Antibody side chains against a small secreted protein from Diaporthe

A loop histidine stood out on the target, a small secreted protein from Diaporthe, because residues from every heavy-chain CDR of the starting antibody Fv gathered around it.

Target sequence: MKPTSTVLTAALGAASVAQAVTNTTFGFGHGVANYTDGHADNALWVNGEDACDYIYLGVFLETMCDFRGGWFEAPDGSWYQFTGCGTGIGNFCLHNEDHTLISCPTWSRYPHVGDGCSNEHGDYFVDRYFIF

Starting design: VH: EVQLVESGGGLVQPGGSLRLSCAASEFSVDDYPISWVRQAPGKGLEWVSVIEPGGNTRYADSVKGRFTISRDSSKNTLYLQMNSLRAEDTAVYYCARAKKLGSLAYWGQGTLVTVSS VL: DIQMTQPPSPLFASVGDRVTITCRASQSVSKLLAWYQQKPGKAPKLLIYKASSLDSGVPSRFSGSGSETEFTLTISSLQPDDFATYYCQQLYSFPYTFGQGTKVEIK

Predicted structure:
């Protein structure tokens, strides 16, 4: 868990060059690396890119909307915001920086969508729960 | 033109309650984050509360447990229920709507709340 | 809570001056910082969002810069209409705190 914030910072910096002007969709799930406290990192990545390069969004889904106000910067420099954390499937939604609704998806589980991932802190994998 | 009009301010004794209203026009109160921001006389701006699309609410620590933000979609109106009022809650209360990245581009004229014995 | 610190008020300036107002965050707020102008008896007006982006209709003499913990609002050539109080606000983490304000007064 703790190394993930370093990875996210580096990825966000590099990813600002990605230039995704397309209809971007996102995978959301958990990165599982230092499973020291029984929790996995909330992970977000651009669909079609390597899920190993996920953006860290805190530890607990129910409080992720408190983590940075639910905001994140996508690799292309665009900003998005989660709403409805912990309020149930269909109420967990993503908005763009103009507050326009992107989607409120249902459960879409795919284990090990990121497999064989590694960074300077160790090995990890990524499970998906939602597609946005 | 996007408009926000606050009402319901007035004089109230400590420990009392007051409900502020913010009538919105030219947008739905369900579609944007809308905040209450207050300003004590001669002082700076203080963020109080926000209600987000989807219904999530957040509060400054100074008002948590005493104030409740809500909205009524049929009246296109935002509310701030203020309970257990204290002298330090005396302020002009603004409602404000986000435009980009939570930045507050549209403001009402404010309504004055005075909490005094 | 993230504390937002602005220089002490007032800041004295003359028409035509280049005015800079600093805002410092107690921890990183990335680029999620807004600047507001407020005149007495009026509601605040948004000037800058995302640290450096001008809101529509804001004169080009206003600019913003910075990221993380240090931010600056610049007025390139102060006009009579610019004597006001200026607030920064972070929008990164609850609570969405404002700076205490910096009043720009005539010298």
């Amino acid at each position: 868990m703790k190394p993930t914030s370093t990875v996210l910072t580096a990825a966000l910096g590099a990813a600002s060059v990605a230039q995704a002007v397309t209809n971007t969709t996102f995978g959301f799930g958990h990165g599982v690396a230092n499973y020291t406290d029984g929790h996995a990192d909330n992970a977000l990545w651009v669909n079609g890119e390597d899920a190993c390069d996920y953006i860290y969004l805190g530890v607990f889904l129910e409080t992720m909307c408190d983590f940075r106000g639910g905001w994140f910067e996508a690799p292309d420099g665009s900003w998005y915001q989660f709403t409805g954390c912990g309020t149930g499937i269909g109420n967990f939604c993503l908005h763009n920086e103009d507050h326009t609704l992107i989607s409120c998806p249902t459960w879409s589980r795919y284990p090990h969508v990121g497999d064989g991932c590694s960074n300077e802190h160790g090995d990890y994998f990524v499970d998906r729960y939602f597609i946005f | 033109e996007v408009q926000l009009v606050e009402s319901g301010g007035g004089l109230v004794q400590p420990g009392g309650s007051l409900r502020l209203s913010c009538a919105a026009s030219e947008f739905s109160v369900d579609d944007y984050p809308i905040s209450w921001v207050r300003q004590a006389p001669g002082k700076g701006l203080e963020w109080v509360s926000v209600i987000e699309p989807g219904g999530n609410t957040r509060y400054a620590d100074s008002v948590k447990g005493r104030f409740t933000i809500s909205r009524d979609s049929s009246k296109n109106t935002l509310y701030l229920q203020m309970n257990s009022l204290r002298a330090e809650d005396t302020a002009v209360y603004y409602c404000a709507r986000a435009k980009k990245l939570g930045s507050l581009a549209y403001w009402g004229q404010g309504t004055l709340v005075t909490v005094s014995s | 809570d993230i504390q937002m610190t602005q220089p002490p008020s007032p800041l004295f300036a003359s028409v035509g001056d280049r005015v800079t107002i600093t805002c410092r965050a107690s921890q990183s707020v990335s680029k999620l910082l807004a600047w507001y102008q407020q005149k007495p008896g009026k509601a605040p007006k948004l000037l800058i969002y995302k640290a450096s982006s001008l809101d529509s209709g804001v004169p080009s003499r206003f600019s913003g810069s910075g990221s993380e913990t240090e931010f600056t609002l610049t007025i390139s050539s102060l006009q009579p209409d610019d004597f006001a109080t200026y607030y920064c606000q972070q929008l990164y983490s609850f609570p969405y705190t404002f700076g205490q304000g910096t009043k720009v007064e005539i010298k």

The structures and binding outcomes described here all came from computation, and none was measured. HC and LC denote the antibody's heavy and light chains, each numbered sequentially. Every mutant was made from, and compared with, the incumbent, meaning the best design up to that point.

1. HC proline 53 to isoleucine altered a CDR-H2 residue that rested against target His95. The mutant was expected to be a stronger binder and became the incumbent. Ile53 kept that contact and also reached target His99, probably because its longer, branched side chain could span both rings. Elsewhere, LC Lys50 gained a salt bridge to target Glu97, which may have contributed.

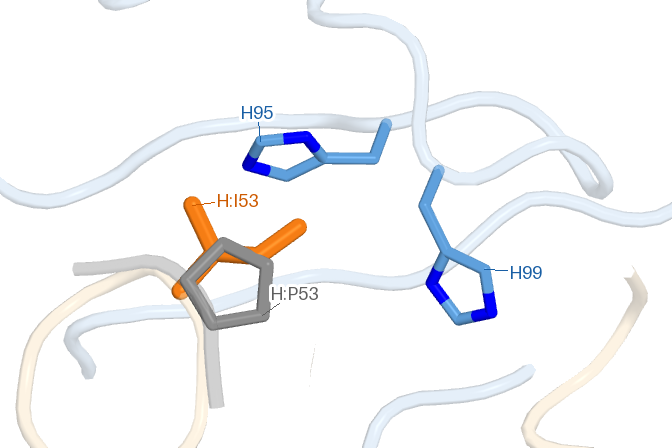
HC proline 53 to isoleucine beside target His95 and His99, with the old side chain gray, the new one orange and target residues blue. The close-ups each come from a single predicted structure, whose polar contacts are dashed; the text follows the consensus of the predictions, so the two can differ.

2. HC tyrosine 32 to asparagine replaced a CDR-H1 ring that lay against target His99. This was predicted to diminish binding, so tyrosine stayed. Asn32 made no lasting contact with the target, suggesting that a short amide could not replace the reach and flat surface of the aromatic ring.

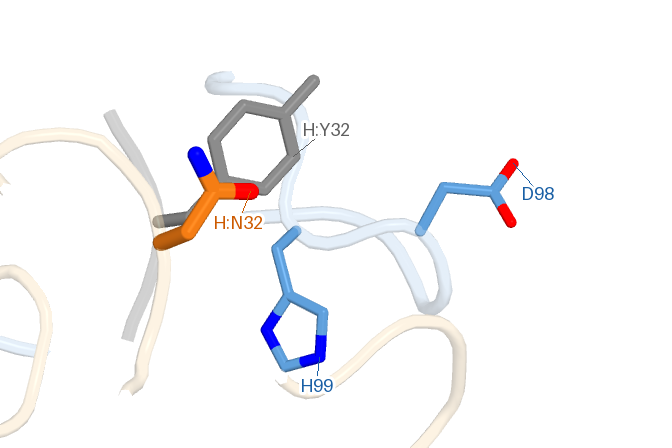
HC tyrosine 32 to asparagine, shown with target Asp98 and His99.

3. HC lysine 99 to leucine changed a CDR-H3 residue that only grazed target Glu97, Asp98 and His99. A weaker binder was expected, and the change was dropped. Leucine was just as peripheral, but HC Tyr32 lost its packing against target His99. That loss, or the removal of positive charge near acidic residues, could account for the result.

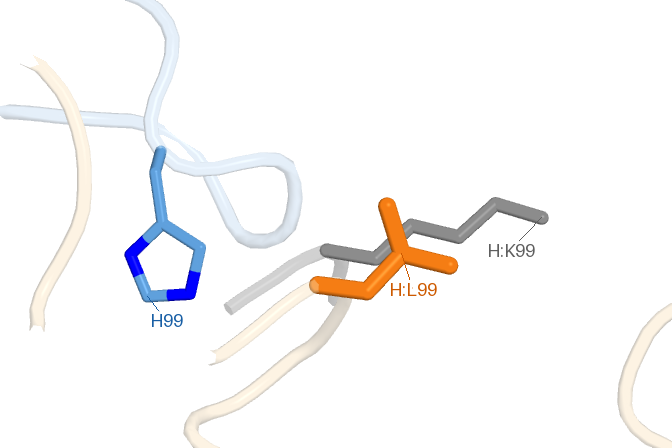
HC lysine 99 to leucine near target His99.

4. HC proline 33 to threonine affected another CDR-H1 residue in contact with target His99. The change was predicted to diminish binding greatly and was discarded. The mutant could not be placed reliably on the target, leaving no contacts to interpret. Proline's rigid ring may have both shaped the loop and offered the histidine a nonpolar surface.

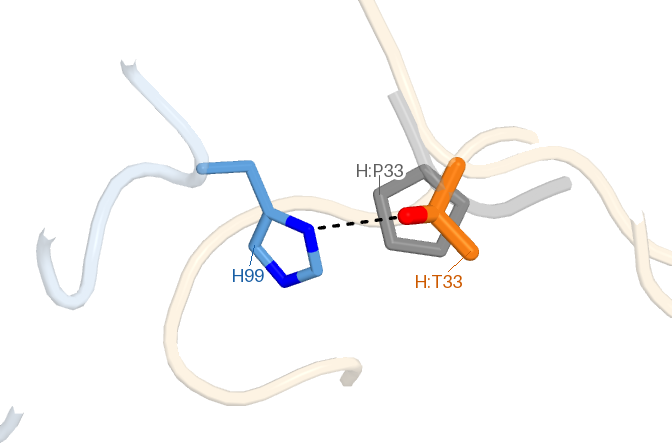
HC proline 33 to threonine next to target His99.

5. LC serine 53 to asparagine involved a CDR-L2 position with no consistent target contact. Predicted binding was essentially unchanged, and the incumbent stood. Asparagine did not engage the target either, as seemed reasonable for a polar swap outside the contact surface.

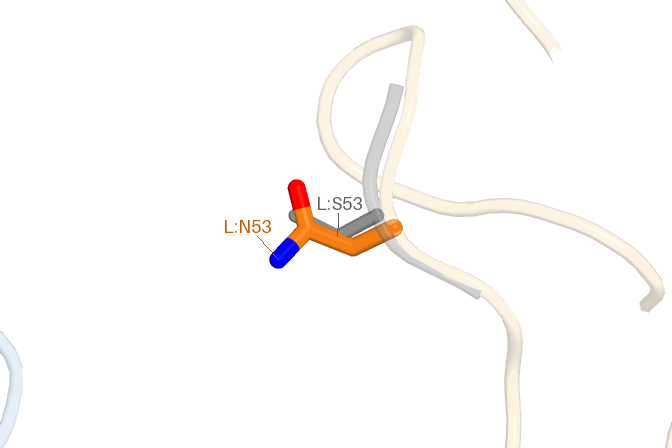
LC serine 53 to asparagine, with no target residue close enough to draw.

6. HC alanine 98 to asparagine enlarged a CDR-H3 residue that sat against target His99. This mutant was expected to be a much weaker binder, so alanine remained. No dependable bound arrangement emerged. A space suited to a methyl group plausibly lacked the room or hydrogen-bond partners for an amide.

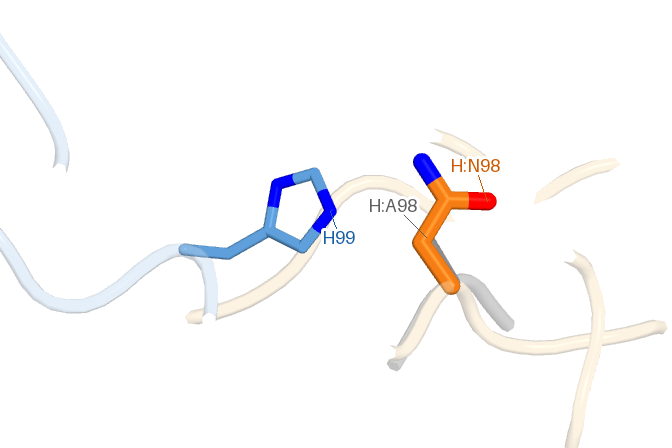
HC alanine 98 to asparagine alongside target His99.

7. HC arginine 58 to tyrosine replaced the CDR-H2 residue that formed a salt bridge with target Asp66. The change was predicted to boost binding and joined HC Ile53 in the incumbent. Tyr58 both hydrogen-bonded to that helical aspartate and packed against it, while LC Phe94 gained contact with target Gly69. A fairly rigid ring with a polar tip apparently suited this spot better than a flexible, charged chain.

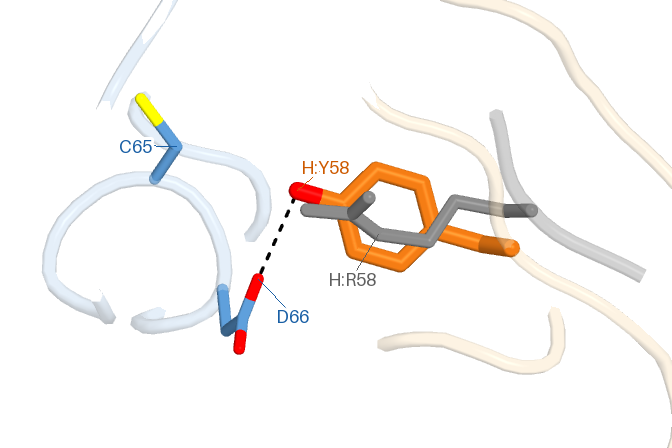
HC arginine 58 to tyrosine with target Cys65 and Asp66.

8. HC leucine 101 to methionine varied a CDR-H3 residue nestled against target Trp71, Trp79 and Glu97, its backbone hydrogen-bonded to that of Glu97. Binding was expected to stay about level, and leucine was retained. Methionine reproduced all these interactions, so the tryptophan patch seemed to accept either of these similarly sized hydrophobic side chains.

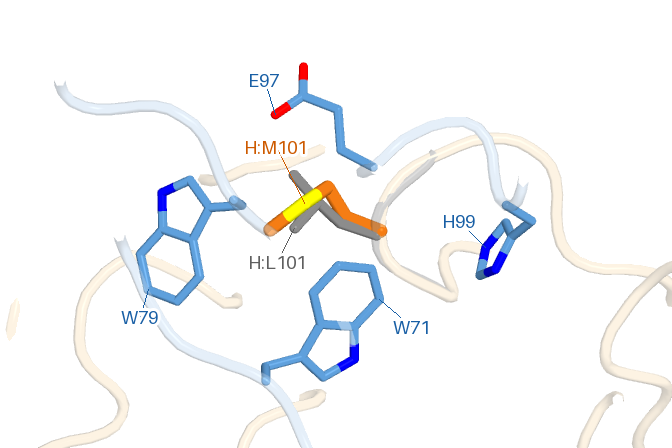
HC leucine 101 to methionine among target Trp71, Trp79, Glu97 and His99.

9. HC asparagine 56 to tryptophan exchanged a CDR-H2 amide that hydrogen-bonded to the backbone of target Gly84 and Cys85. The prediction was for sharply diminished binding, and the incumbent was kept. Modelling gave no trustworthy complex. The bulky indole probably could not fit against this loop and reproduce the amide's bonding geometry.

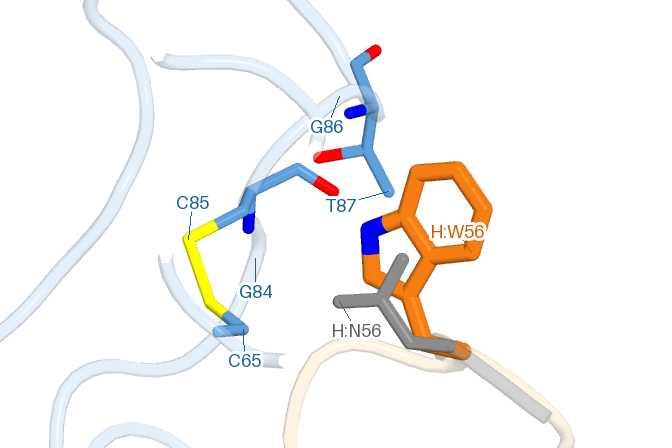
HC asparagine 56 to tryptophan by target Cys65, Gly84, Cys85, Gly86 and Thr87.

10. HC asparagine 56 to phenylalanine put a different ring in place of the same link to target Gly84 and Cys85. It too was expected to be a far weaker binder and was set aside. Its position on the target was again uncertain. Phenylalanine's side chain lacks hydrogen-bonding groups, and both results suggested that this stretch of backbone preferred a compact polar partner.

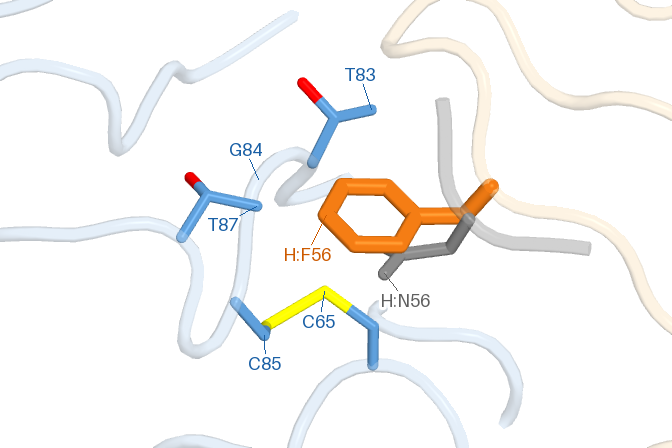
HC asparagine 56 to phenylalanine by target Cys65, Thr83, Gly84, Cys85 and Thr87.

11. HC glycine 102 to serine added a side chain where CDR-H3 made a backbone hydrogen bond to target His99. Predicted to boost binding, the change was carried forward. Ser102 hydrogen-bonded to target Trp71 instead, and the backbones of HC Lys99 and Leu101 took over bonding to target His99. LC Lys50 gained packing against target Trp79, while HC Ala98 lost its contact with the histidine. The benefit likely reflected both the new hydroxyl and a resettling of the loop.

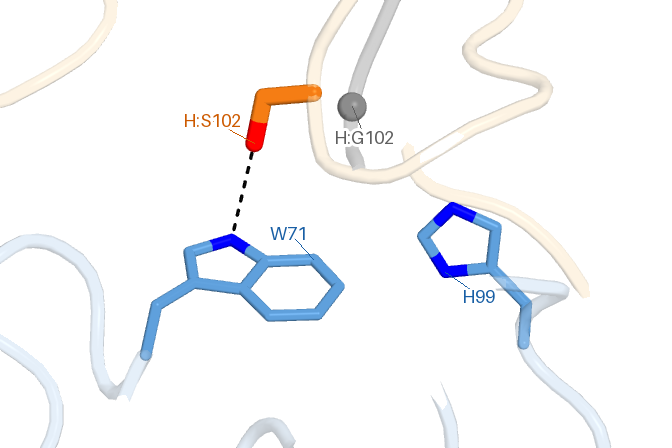
HC glycine 102 to serine, drawn with target Trp71 and His99.

12. HC serine 102 to tyrosine replaced the new hydrogen-bond partner of target Trp71. A much weaker binder was expected, so serine stayed. No convincing binding mode was found. Tyrosine also carried a hydroxyl, but at the end of a ring that was probably too large for the space.

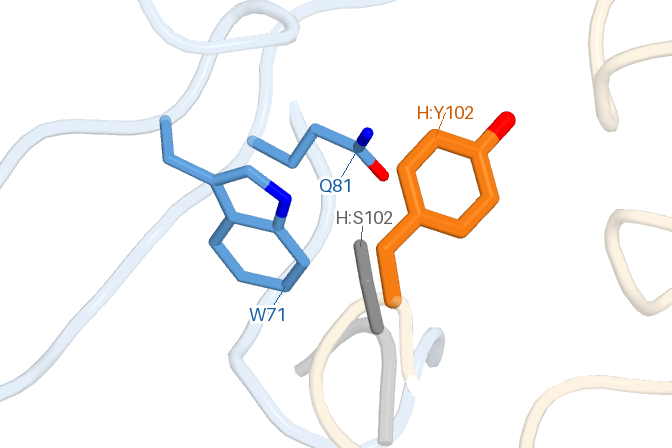
HC serine 102 to tyrosine near target Trp71 and Gln81.

13. HC aspartate 31 to serine removed a charge from a CDR-H1 residue that merely brushed target His99. This made little difference to predicted binding and was not adopted. Serine remained equally marginal, which probably explained the tolerance. HC Ile53 lost a contact it had by then acquired with target Thr83, at no evident cost.

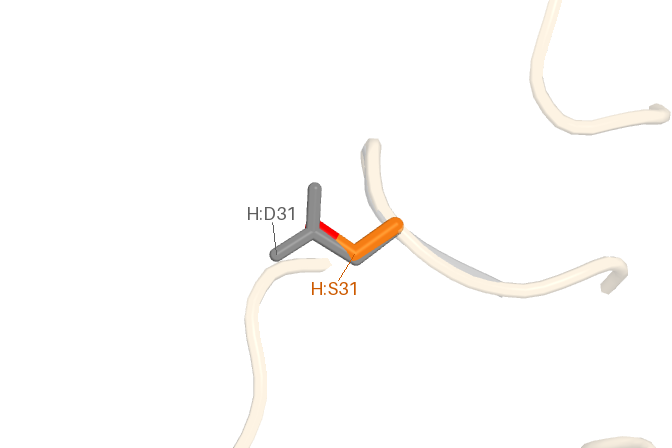
HC aspartate 31 to serine, with no target residue within drawing distance.

14. HC serine 102 to valine put a branched, nonpolar group in place of the hydroxyl bonded to target Trp71. The change was predicted to diminish binding, and the incumbent held. Valine touched the tryptophan without hydrogen-bonding, and HC Ile53 lost contact with target Thr83. Since the previous mutant had tolerated that second loss, the missing hydrogen bond or added bulk seemed the likelier cause.

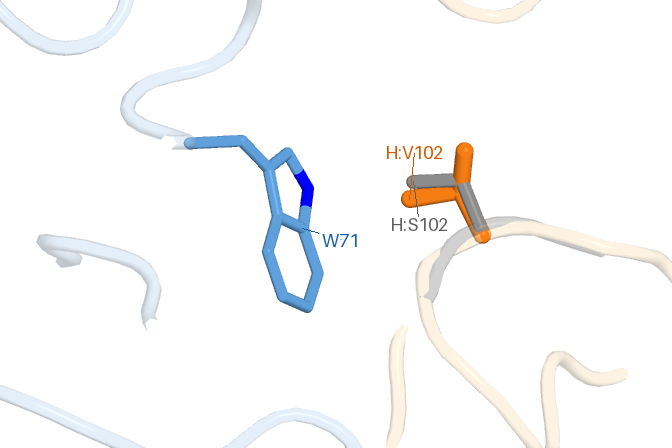
HC serine 102 to valine beside target Trp71.

15. LC leucine 32 to isoleucine reshaped a CDR-L1 side chain that leaned on target Trp79. The mutant was expected to be a far weaker binder and was rejected. It yielded no reliable complex, so contacts could not explain the size of the effect. Branching closer to the backbone may have disturbed the loop or its fit against the indole.

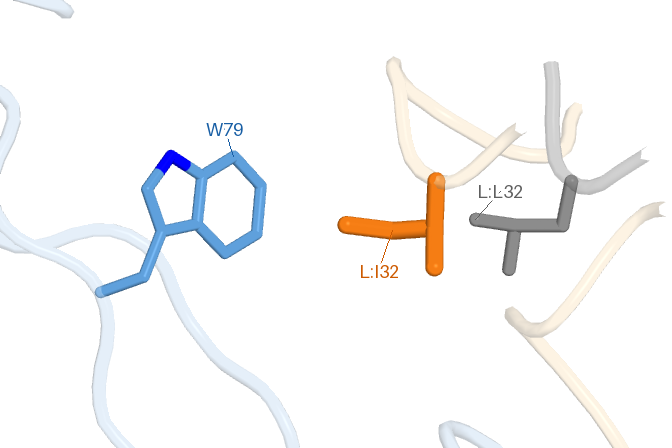
LC leucine 32 to isoleucine next to target Trp79.

The best design combined HC proline 53 to isoleucine, arginine 58 to tyrosine and glycine 102 to serine. It was expected to be a much stronger binder than the starting Fv, although confidence in its modelled interface was only moderate.

Final design: VH: EVQLVESGGGLVQPGGSLRLSCAASEFSVDDYPISWVRQAPGKGLEWVSVIEIGGNTYYADSVKGRFTISRDSSKNTLYLQMNSLRAEDTAVYYCARAKKLSSLAYWGQGTLVTVSS VL: DIQMTQPPSPLFASVGDRVTITCRASQSVSKLLAWYQQKPGKAPKLLIYKASSLDSGVPSRFSGSGSETEFTLTISSLQPDDFATYYCQQLYSFPYTFGQGTKVEIK

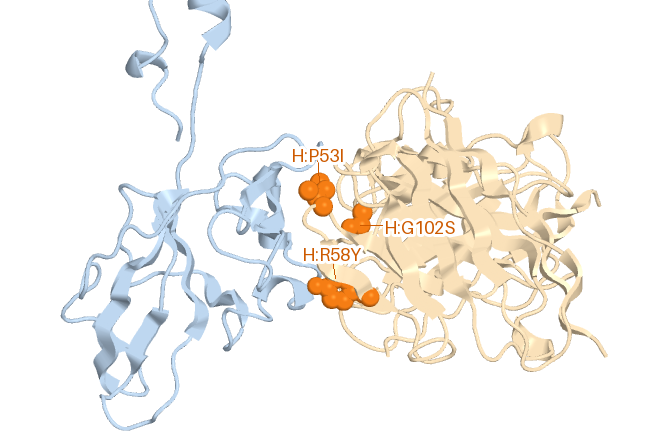
The whole final complex, with the target pale blue, the binder pale orange and the side chains that differ from the start as orange spheres.

Overall, the predictions favored surrounding target His99 with an aromatic ring at HC 32, proline at HC 33, isoleucine at HC 53 and hydrogen bonds from the CDR-H3 backbone. Target Trp71 and Trp79 were best served by leucine or methionine at HC 101, a small hydroxyl side chain at HC 102 and leucine at LC 32. Among polar partners, the predictions preferred asparagine at HC 56 for the backbone of target Gly84 and Cys85, and tyrosine over arginine at HC 58 for target Asp66. HC Lys100 and LC Lys50 paired with the target's acidic loop, though neither was varied.

The changes to avoid, by these predictions, were aromatic rings at HC 56, tyrosine or valine at HC 102, asparagine at HC 32 or 98, threonine at HC 33, leucine at HC 99 and even the seemingly mild switch to isoleucine at LC 32.